Student: The target is 4a-hydroxytetrahydrobiopterin dehydratase from Bacteroidota.

Target sequence: MWTETDNKLYKKFQFENFSAAFAFMTRVALEAEKMNHHPLWTNVWNTVEIWLSTHDAGNVVTDKDRKLAAAIDQLI

Starting antibody Fv, numbered sequentially along each chain: VH: QVQLQESGPGLVKPSQTLSLTCSFSGFPGDPSKMEFGWIRQPSGKGLEWLAYIDKDGEKNYNPSLKSRLTISKDTSKNQVSLKITSVTAADTAVYFCARGEDYIFYYWGQGTLVTVSS VL: DIQMTQSTSSLSASVGDRVTITCRASQRIRVYLAWYQQKPGKAVKLLIYYTIWLFSGVPSRFSGSGSGTDYTLTISSLQQEDFATYFCQQSPTKHPTFGQGTKLEIK

This is the structural model for those sequences.
């Protein structure tokens, strides 16, 4: 579930191993580029954390963030 | 506080042009960047999209009706209009205007019934 | 054109029931799926957009899911005010089309 905290949408993803996490991040990157809207994210081993906000709107959550969040969920 | 109100002729004779107007108010932002669409619903039937005007002023129409449709926006009057030429009984429906974004219709008017009858 | 099919035209349920309404697209539409509610004599209301997101003021008992071509609207505990007709809609091609509608009736 995406949670909204500190003006960001947040979700943590866990995978079997690093290769699966990196493949997921690669697919996320393609979706983000299609939408011209990019996440803040971290990856440690099998774990990916993603934060979404819109800098042009004053670093708050907008429908651009919700659209990308929905696209990311469809990759898992 | 946001409002969309359709206004139309009620009754139109076959072969005439149907003209519809939608007055909008209470929406934040620049009217020139606001997106709107028109959708209709014949009695007891589903929803049929007619036309859309996007934030850049680009107009898109339902291809099955395209040659008969014209959408326009008048930001000085806060109005969106739709014209349908050469109407027939098949154009009898409730007509809705809607405020949209990315072809998603966030707010709808109550609709106005238009009957095409001799 | 992308056709949207709601295979169930009418569904009977009781207050408190969990209800699922389905919608199928003729081709993949990714996130571009919205759900609308219509009651007789009332303005149409947006419920769900981008497949999963509740529009402002929509009760949390509504939820959306789906991907590819298969999408669902779920009402977790049906309320009396939820008896209405529900439409799905796609938009990725700048040529929105609606499903035929599913009428939710009191049993």
């Amino acid at each position: 579930m995406w949670t909204e905290t500190d003006n960001k949408l947040y979700k943590k993803f866990q995978f079997e191993n690093f290769s699966a996490a990196f493949a997921f991040m690669t697919r996320v990157a393609l979706e983000a580029e299609k939408m011209n809207h990019h996440p803040l994210w971290t990856n440690v081993w099998n774990t990916v954390e993603i934060w979404l906000s819109t800098h042009d709107a004053g670093n708050v959550v907008t429908d651009k963030d919700r659209k990308l969040a929905a696209a990311i969920d469809q990759l898992i | 506080q946001v409002q969309l109100q359709e206004s139309g002729p009620g009754l139109v004779k076959p072969s005439q042009t149907l003209s519809l107007t939608c007055s909008f108010s209470g929406f934040p932002g620049d009217p020139s960047k606001m997106e709107f669409g028109w959708i209709r619903q014949p009695s007891g039937k589903g929803l049929e999209w007619l036309a859309y005007i996007d934030k850049d002023g680009e107009k898109n129409y339902n291809p099955s009706l395209k040659s008969r449709l014209t959408i326009s926006k008048d930001t000085s009057k806060n109005q969106v209009s739709l014209k349908i030429t050469s109407v027939t009984a098949a154009d009898t429906a409730v007509y809705f205007c809607a405020r949209g974004e990315d072809y998603i219709f966030y707010y709808w008017g109550q609709g106005t019934l238009v009957t095409v009858s001799s | 054109d992308i056709q949207m099919t709601q295979s169930t035209s009418s569904l009977s349920a009781s207050v408190g029931d969990r209800v699922t309404i389905t919608c199928r697209a003729s081709q993949r539409i990714r996130v571009y799926l919205a759900w609308y509610q219509q009651k007789p004599g009332k303005a149409v209301k947006l419920l769900i957009y981008y497949t999963i997101w509740l529009f402002s003021g929509v009760p949390s008992r509504f939820s959306g899911s789906g991907s590819g071509t298969d999408y669902t609207l779920t009402i977790s505990s049906l309320q009396q005010e939820d008896f209405a007709t529900y439409f799905c809609q796609q938009s990725p091609t700048k040529h929105p089309t609606f499903g035929q509608g599913t009428k939710l009736e009191i049993k």

Tutor: Every structure and outcome here reflects how a prediction model sees the interface, rather than anything measured in a lab.

Student: What happens with heavy-chain Tyr106Asp/light-chain Ile52Thr?

Tutor: Tyr106 hydrogen-bonds to target Asp63, and Ile52 rests against target Ala70. The variant scores far below the start, our reference, and has no reliable pose. Aspartate may repel Asp63, but either mutation could be responsible.

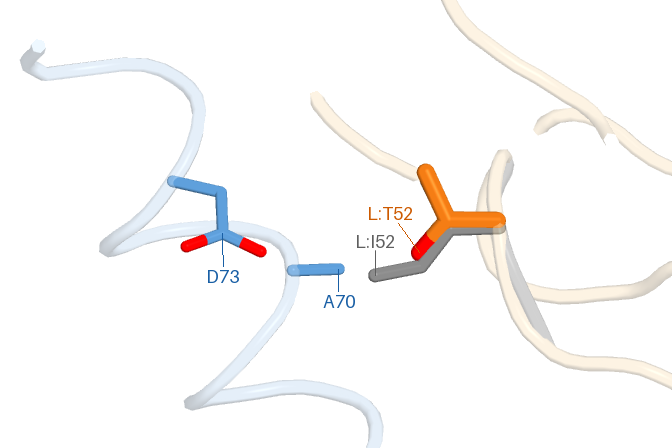
Light-chain Ile52Thr is shown near target Ala70 and Asp73, with the old side chain gray, the new one orange and target residues blue. In every panel, a dashed line is a polar contact in that particular model; the discussion ignores those that don't recur across predictions.

Student: And light-chain Tyr49Asp?

Tutor: This framework tyrosine lies against target Asp63 and hydrogen-bonds to it. The predicted loss is large, and the antibody's placement becomes uncertain. Putting one carboxylate beside another probably causes repulsion.

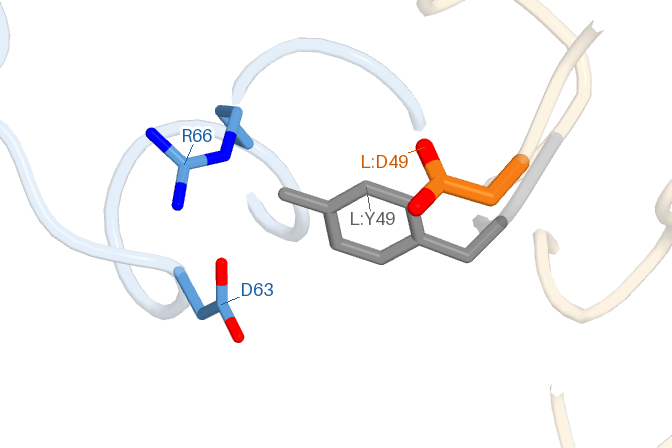
Light-chain Tyr49Asp is shown with target Asp63 and Arg66.

Student: What about heavy-chain Glu58Lys/Tyr103Leu?

Tutor: Neither original residue touches the target consistently. The variant underperforms in silico. The replacements make no steady contact either, though light-chain Tyr32 loses its hydrogen bond to target Lys67. The contacts leave the cause unclear.

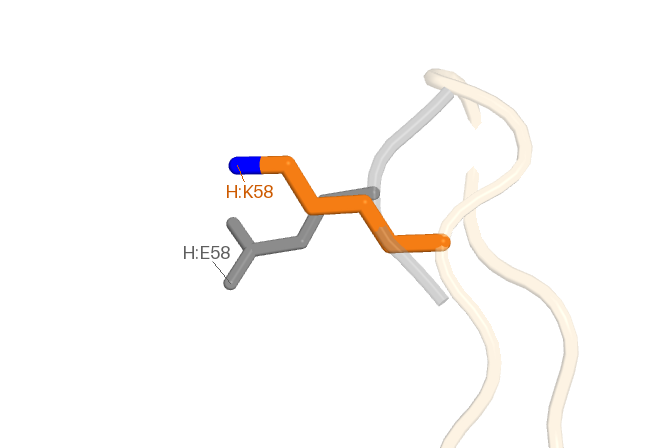
Heavy-chain Glu58Lys has no target residue near enough to draw.

Student: How does light-chain Arg30Tyr fare?

Tutor: Arg30, in CDR-L1, forms a salt bridge with target Glu31, sits near the like-charged target Lys34, and has a backbone hydrogen bond with target Gln74. The variant scores level with the reference. Tyrosine keeps the backbone bond, hydrogen-bonds to Glu31 and touches target Glu31, Met35 and Ala71. Light-chain Tyr50 gains contact with target Asp63, but light-chain Tyr49 loses its hold there and light-chain Tyr32 loses its hydrogen bond, so the changes may cancel.

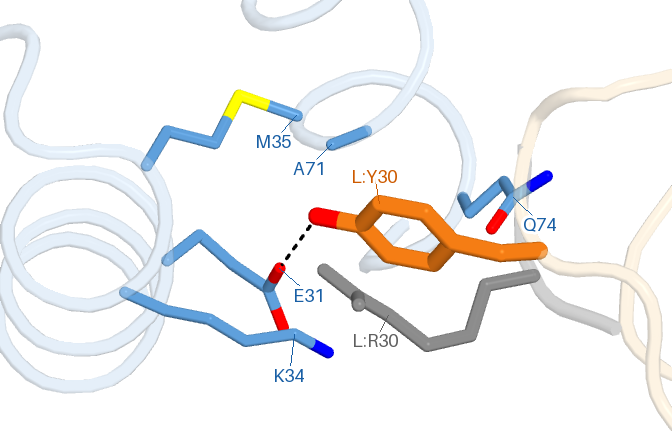
Light-chain Arg30Tyr appears with target Glu31, Lys34, Met35, Ala71 and Gln74.

Student: And heavy-chain Tyr106Val?

Tutor: This replaces the CDR-H3 tyrosine bonded to target Asp63. Predicted binding is essentially unchanged. Valine makes no lasting contact, suggesting that the hydrogen bond is dispensable.

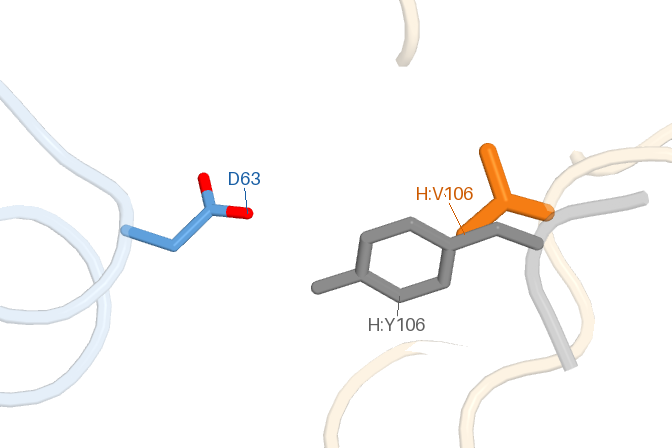
Heavy-chain Tyr106Val is shown with target Asp63.

Student: What does light-chain Val31Trp/Tyr49Lys do?

Tutor: Val31 nestles against Ala70 and Ala71 on a target helix, while Tyr49 engages target Asp63. The pair is computed to be strongly unfavorable, with no dependable pose. Tryptophan may be too bulky so near the helix, although its effect isn't isolated.

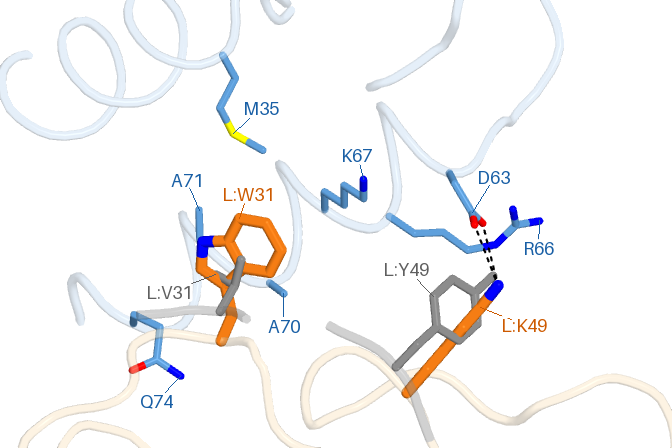
Light-chain Val31Trp/Tyr49Lys appears with target residues including Asp63, Arg66, Ala70 and Ala71.

Student: And heavy-chain Asp102Gly/light-chain Val31Thr?

Tutor: Asp102, in CDR-H3, forms a salt bridge with target Lys67, and Val31 covers the two target alanines. This scores far below the reference and cannot be placed reliably. Removing the charge could hurt, as could putting a hydroxyl against a nonpolar patch.

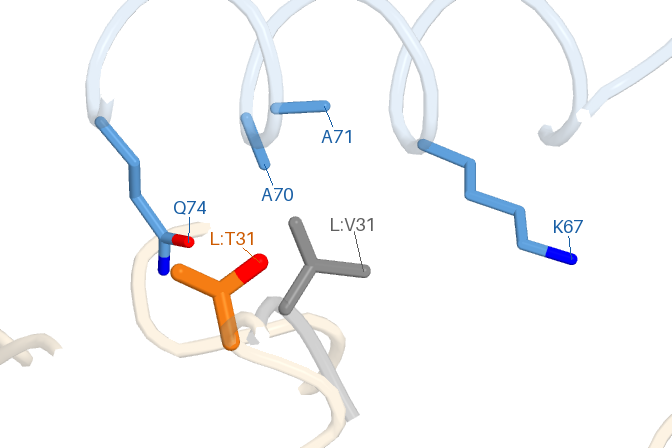
Light-chain Val31Thr is laid onto the reference pose beside target Lys67, Ala70, Ala71 and Gln74.

Student: What about light-chain Arg30Gln?

Tutor: Arginine pairs with target Glu31 while lying near target Lys34. There is no clear predicted gain or loss. Glutamine keeps only the backbone bond to target Gln74, so perhaps arginine's attraction and repulsion roughly balance.

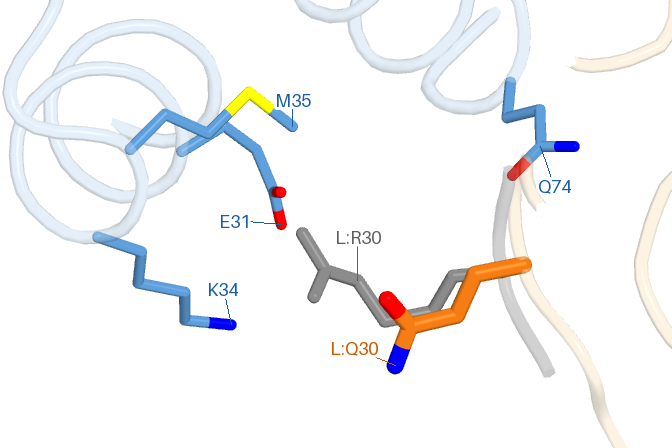
Light-chain Arg30Gln is shown with target Glu31, Lys34, Met35 and Gln74.

Student: And light-chain Arg30Gly?

Tutor: This removes the side chain near target Glu31 and Lys34 altogether. The variant is predicted to bind more tightly and becomes the reference. The backbone bond to target Gln74 remains. Since tyrosine and glutamine also remove the charge without benefit, glycine's small size or backbone freedom may be what helps.

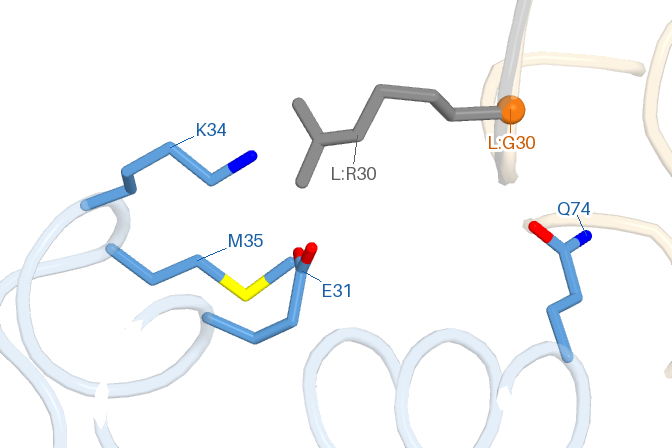
Light-chain Arg30Gly is shown with target Glu31, Lys34, Met35 and Gln74.

Student: With that glycine carried forward, how does light-chain Tyr32Phe/Tyr49Asp do?

Tutor: Tyr32 lies along target Lys67 and hydrogen-bonds to it, as Tyr49 does with target Asp63. The variant underperforms badly in silico, leaving no trustworthy pose. Tyr49Asp is damaging alone, so it may account for this without any contribution from phenylalanine.

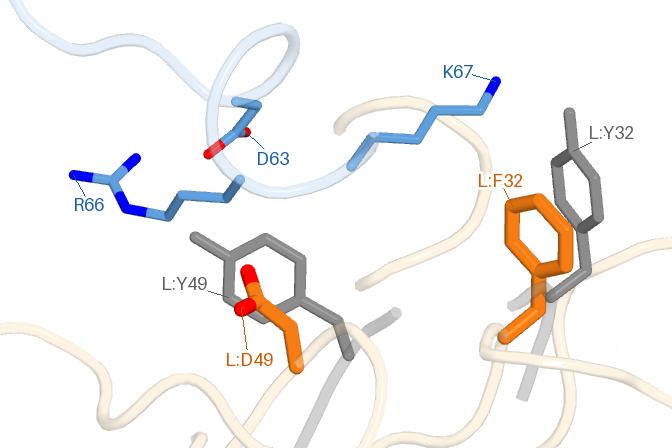
Light-chain Tyr32Phe/Tyr49Asp appears with target Asp63, Arg66 and Lys67.

Student: And heavy-chain Tyr106Lys/light-chain Tyr49Lys?

Tutor: Both tyrosines hydrogen-bond to target Asp63. The variant is predicted to bind more weakly. Lys106 finds no steady partner, while Lys49 forms a salt bridge with Asp63 but approaches target Arg66. Light-chain Tyr50 gains contact with Asp63, and light-chain Tyr32 loses its hydrogen bond. Repulsion from Arg66 may contribute to the loss.

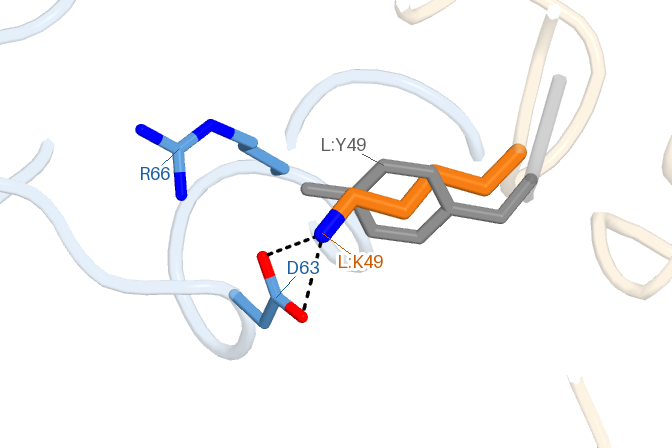
Light-chain Tyr49Lys is shown with target Asp63 and Arg66.

Student: What about heavy-chain Asp102Asn/light-chain Val31Leu?

Tutor: Asp102 pairs with target Lys67, and Val31 meets target Ala70 and Ala71. The result is a large predicted loss, with the pose unresolved. Asparagine lacks the charge and leucine needs more room, so either seemingly mild substitution could explain it.

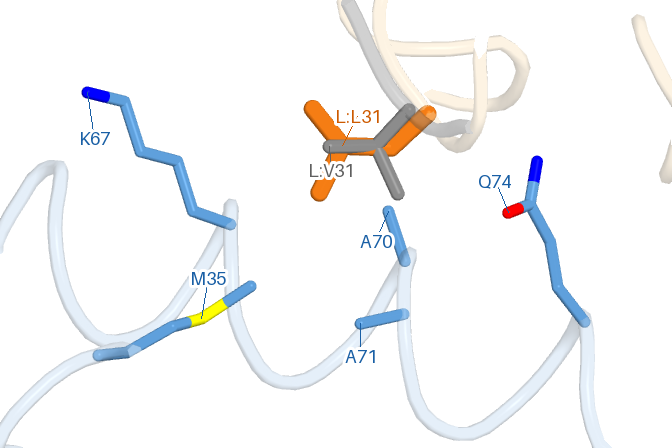
Light-chain Val31Leu appears with target Met35, Lys67, Ala70, Ala71 and Gln74.

Student: And light-chain Tyr32Arg?

Tutor: Tyr32 holds target Lys67 through close contact and a hydrogen bond. Arginine is computed to be highly unfavorable, and no convincing pose emerges. A positive charge facing that lysine is the likely problem.

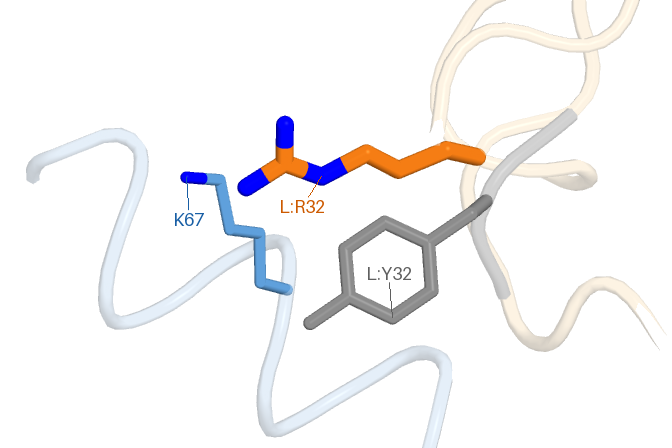
Light-chain Tyr32Arg is shown with target Lys67.

Student: How about heavy-chain Tyr106Lys/light-chain Pro92Tyr?

Tutor: Tyr106 bonds to target Asp63, while Pro92, in CDR-L3, has no regular target contact. This outperforms the reference in silico, and both mutations are kept. Lys106 now forms a salt bridge with Asp63, while Tyr92 makes no steady contact. The bridge is a plausible cause, but it is absent when Lys106 accompanies light-chain Lys49, and replacing proline could help indirectly.

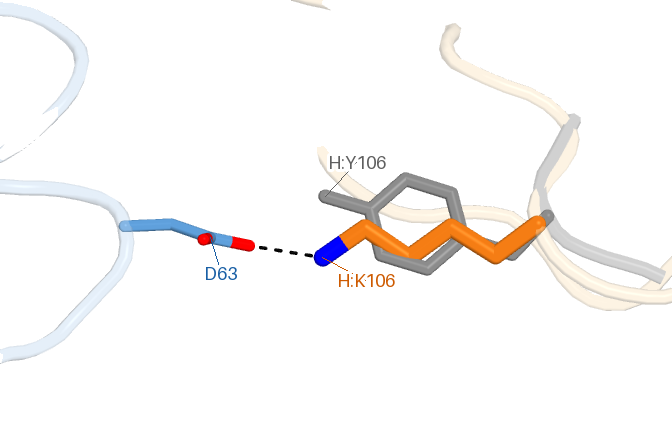
Heavy-chain Tyr106Lys is shown with target Asp63.

Student: What does light-chain Tyr32Trp/Thr51Tyr do?

Tutor: Tyr32 bonds to target Lys67, and Thr51, in CDR-L2, only grazes target Gln74. The variant scores below the new reference. Tyr51 touches target Ala70 and Gln74 and hydrogen-bonds to Ala70's backbone, while light-chain Tyr50 reaches target Arg66. However, Trp32 meets Lys67 without a hydrogen bond, heavy-chain Asp102 loses its salt bridge, and light-chain Ser67 leaves Gln74. Those losses probably outweigh the additions.

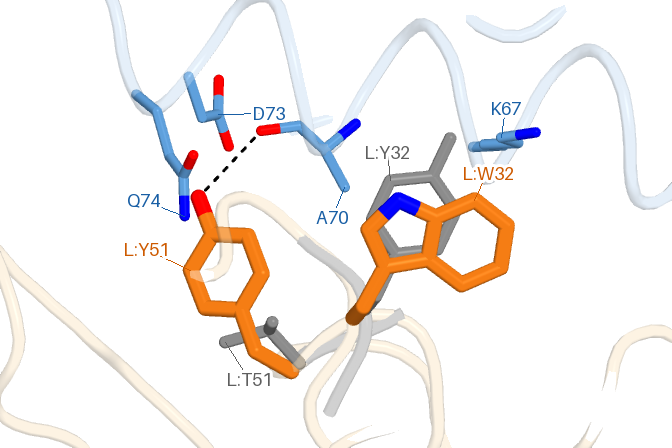
Light-chain Tyr32Trp/Thr51Tyr appears with target Lys67, Ala70, Asp73 and Gln74.

Student: And light-chain Val31Phe/Tyr50Gly?

Tutor: Val31 now touches target Ala70, Ala71 and Gln74, and Tyr50 leans on target Lys67. Predicted binding is much weaker, with no settled pose. Phenylalanine may crowd the helix, while glycine removes a ring that may support the interface.

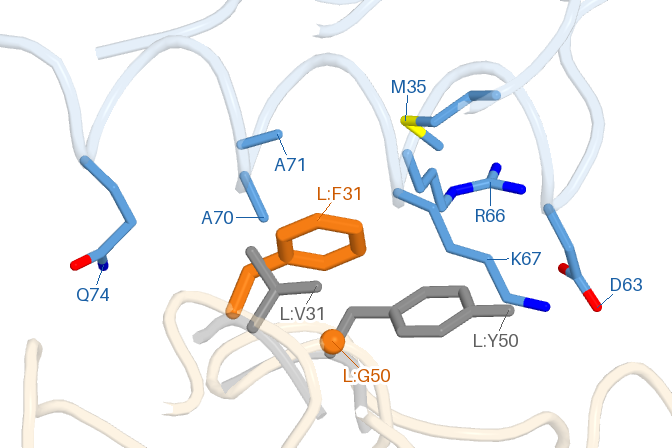
Light-chain Val31Phe/Tyr50Gly appears with target residues including Lys67, Ala70, Ala71 and Gln74.

Student: What about heavy-chain Glu101Tyr/light-chain Tyr32Asp?

Tutor: Glu101, in CDR-H3, sits near the like-charged target Asp63, and Tyr32 bonds to target Lys67. This is a predicted gain, and both mutations are kept. Tyr101 rests against Asp63, and Asp32 forms a salt bridge with Lys67. Light-chain Val31 and Tyr50 add contacts with target Lys67 and Arg66, respectively. Relieved repulsion and the new charge pair may both help, though neither is tested alone.

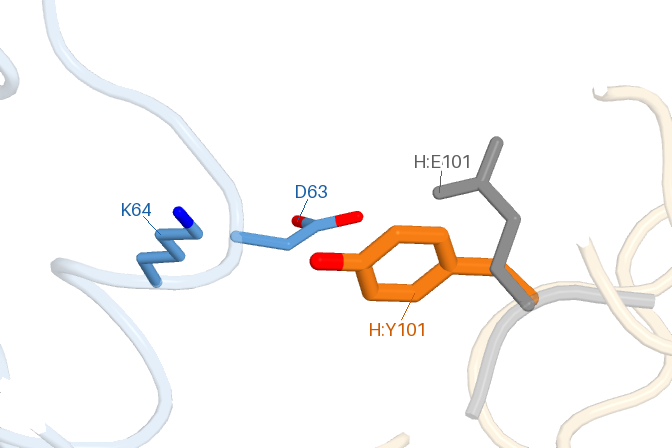
Heavy-chain Glu101Tyr is shown with target Asp63 and Lys64.

Student: Which design is best overall?

Tutor: That last variant, which scores far above the start. It carries heavy-chain Glu101Tyr/Tyr106Lys and light-chain Arg30Gly/Tyr32Asp/Pro92Tyr, and its interface is predicted with confidence.

Final sequence: VH: QVQLQESGPGLVKPSQTLSLTCSFSGFPGDPSKMEFGWIRQPSGKGLEWLAYIDKDGEKNYNPSLKSRLTISKDTSKNQVSLKITSVTAADTAVYFCARGYDYIFKYWGQGTLVTVSS VL: DIQMTQSTSSLSASVGDRVTITCRASQRIGVDLAWYQQKPGKAVKLLIYYTIWLFSGVPSRFSGSGSGTDYTLTISSLQQEDFATYFCQQSYTKHPTFGQGTKLEIK

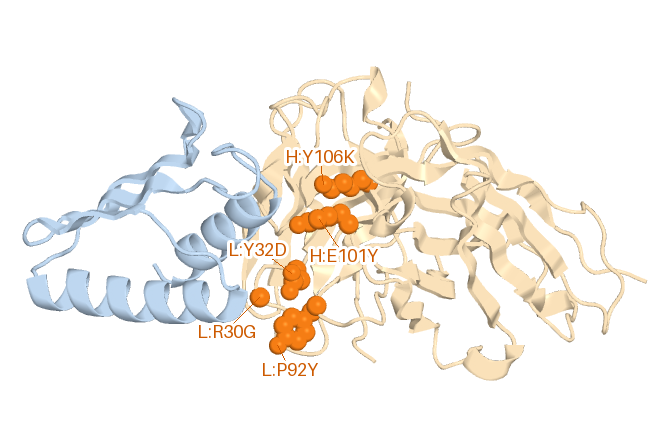
The final complex shows the target in pale blue and the antibody in pale orange, with side chains that differ from the start as orange spheres.

Student: So what does this target want from a binder?

Tutor: The predictions favor matching the charges along its helical surface. Target Lys67 takes acidic partners at heavy-chain 102 and light-chain 32. Target Asp63 suits lysine at heavy-chain 106, with tyrosines at heavy-chain 101 and light-chain 49 and 50.

They also favor compact nonpolar contact around target Ala70, supplied by light-chain Val31 and Ile52, although these are only ever mutated alongside other residues. Glycine suits light-chain 30, where the backbone bonds to target Gln74. Light-chain Trp53 covers target Trp2, Leu9, Arg66 and Ala69, but no variant tests it.

The predictions argue against aspartate at light-chain 49 and arginine at light-chain 32. More tentatively, they disfavor lysine at light-chain 49, aspartate at heavy-chain 106, bulk or polarity at light-chain 31, and any change that costs heavy-chain Asp102 its salt bridge.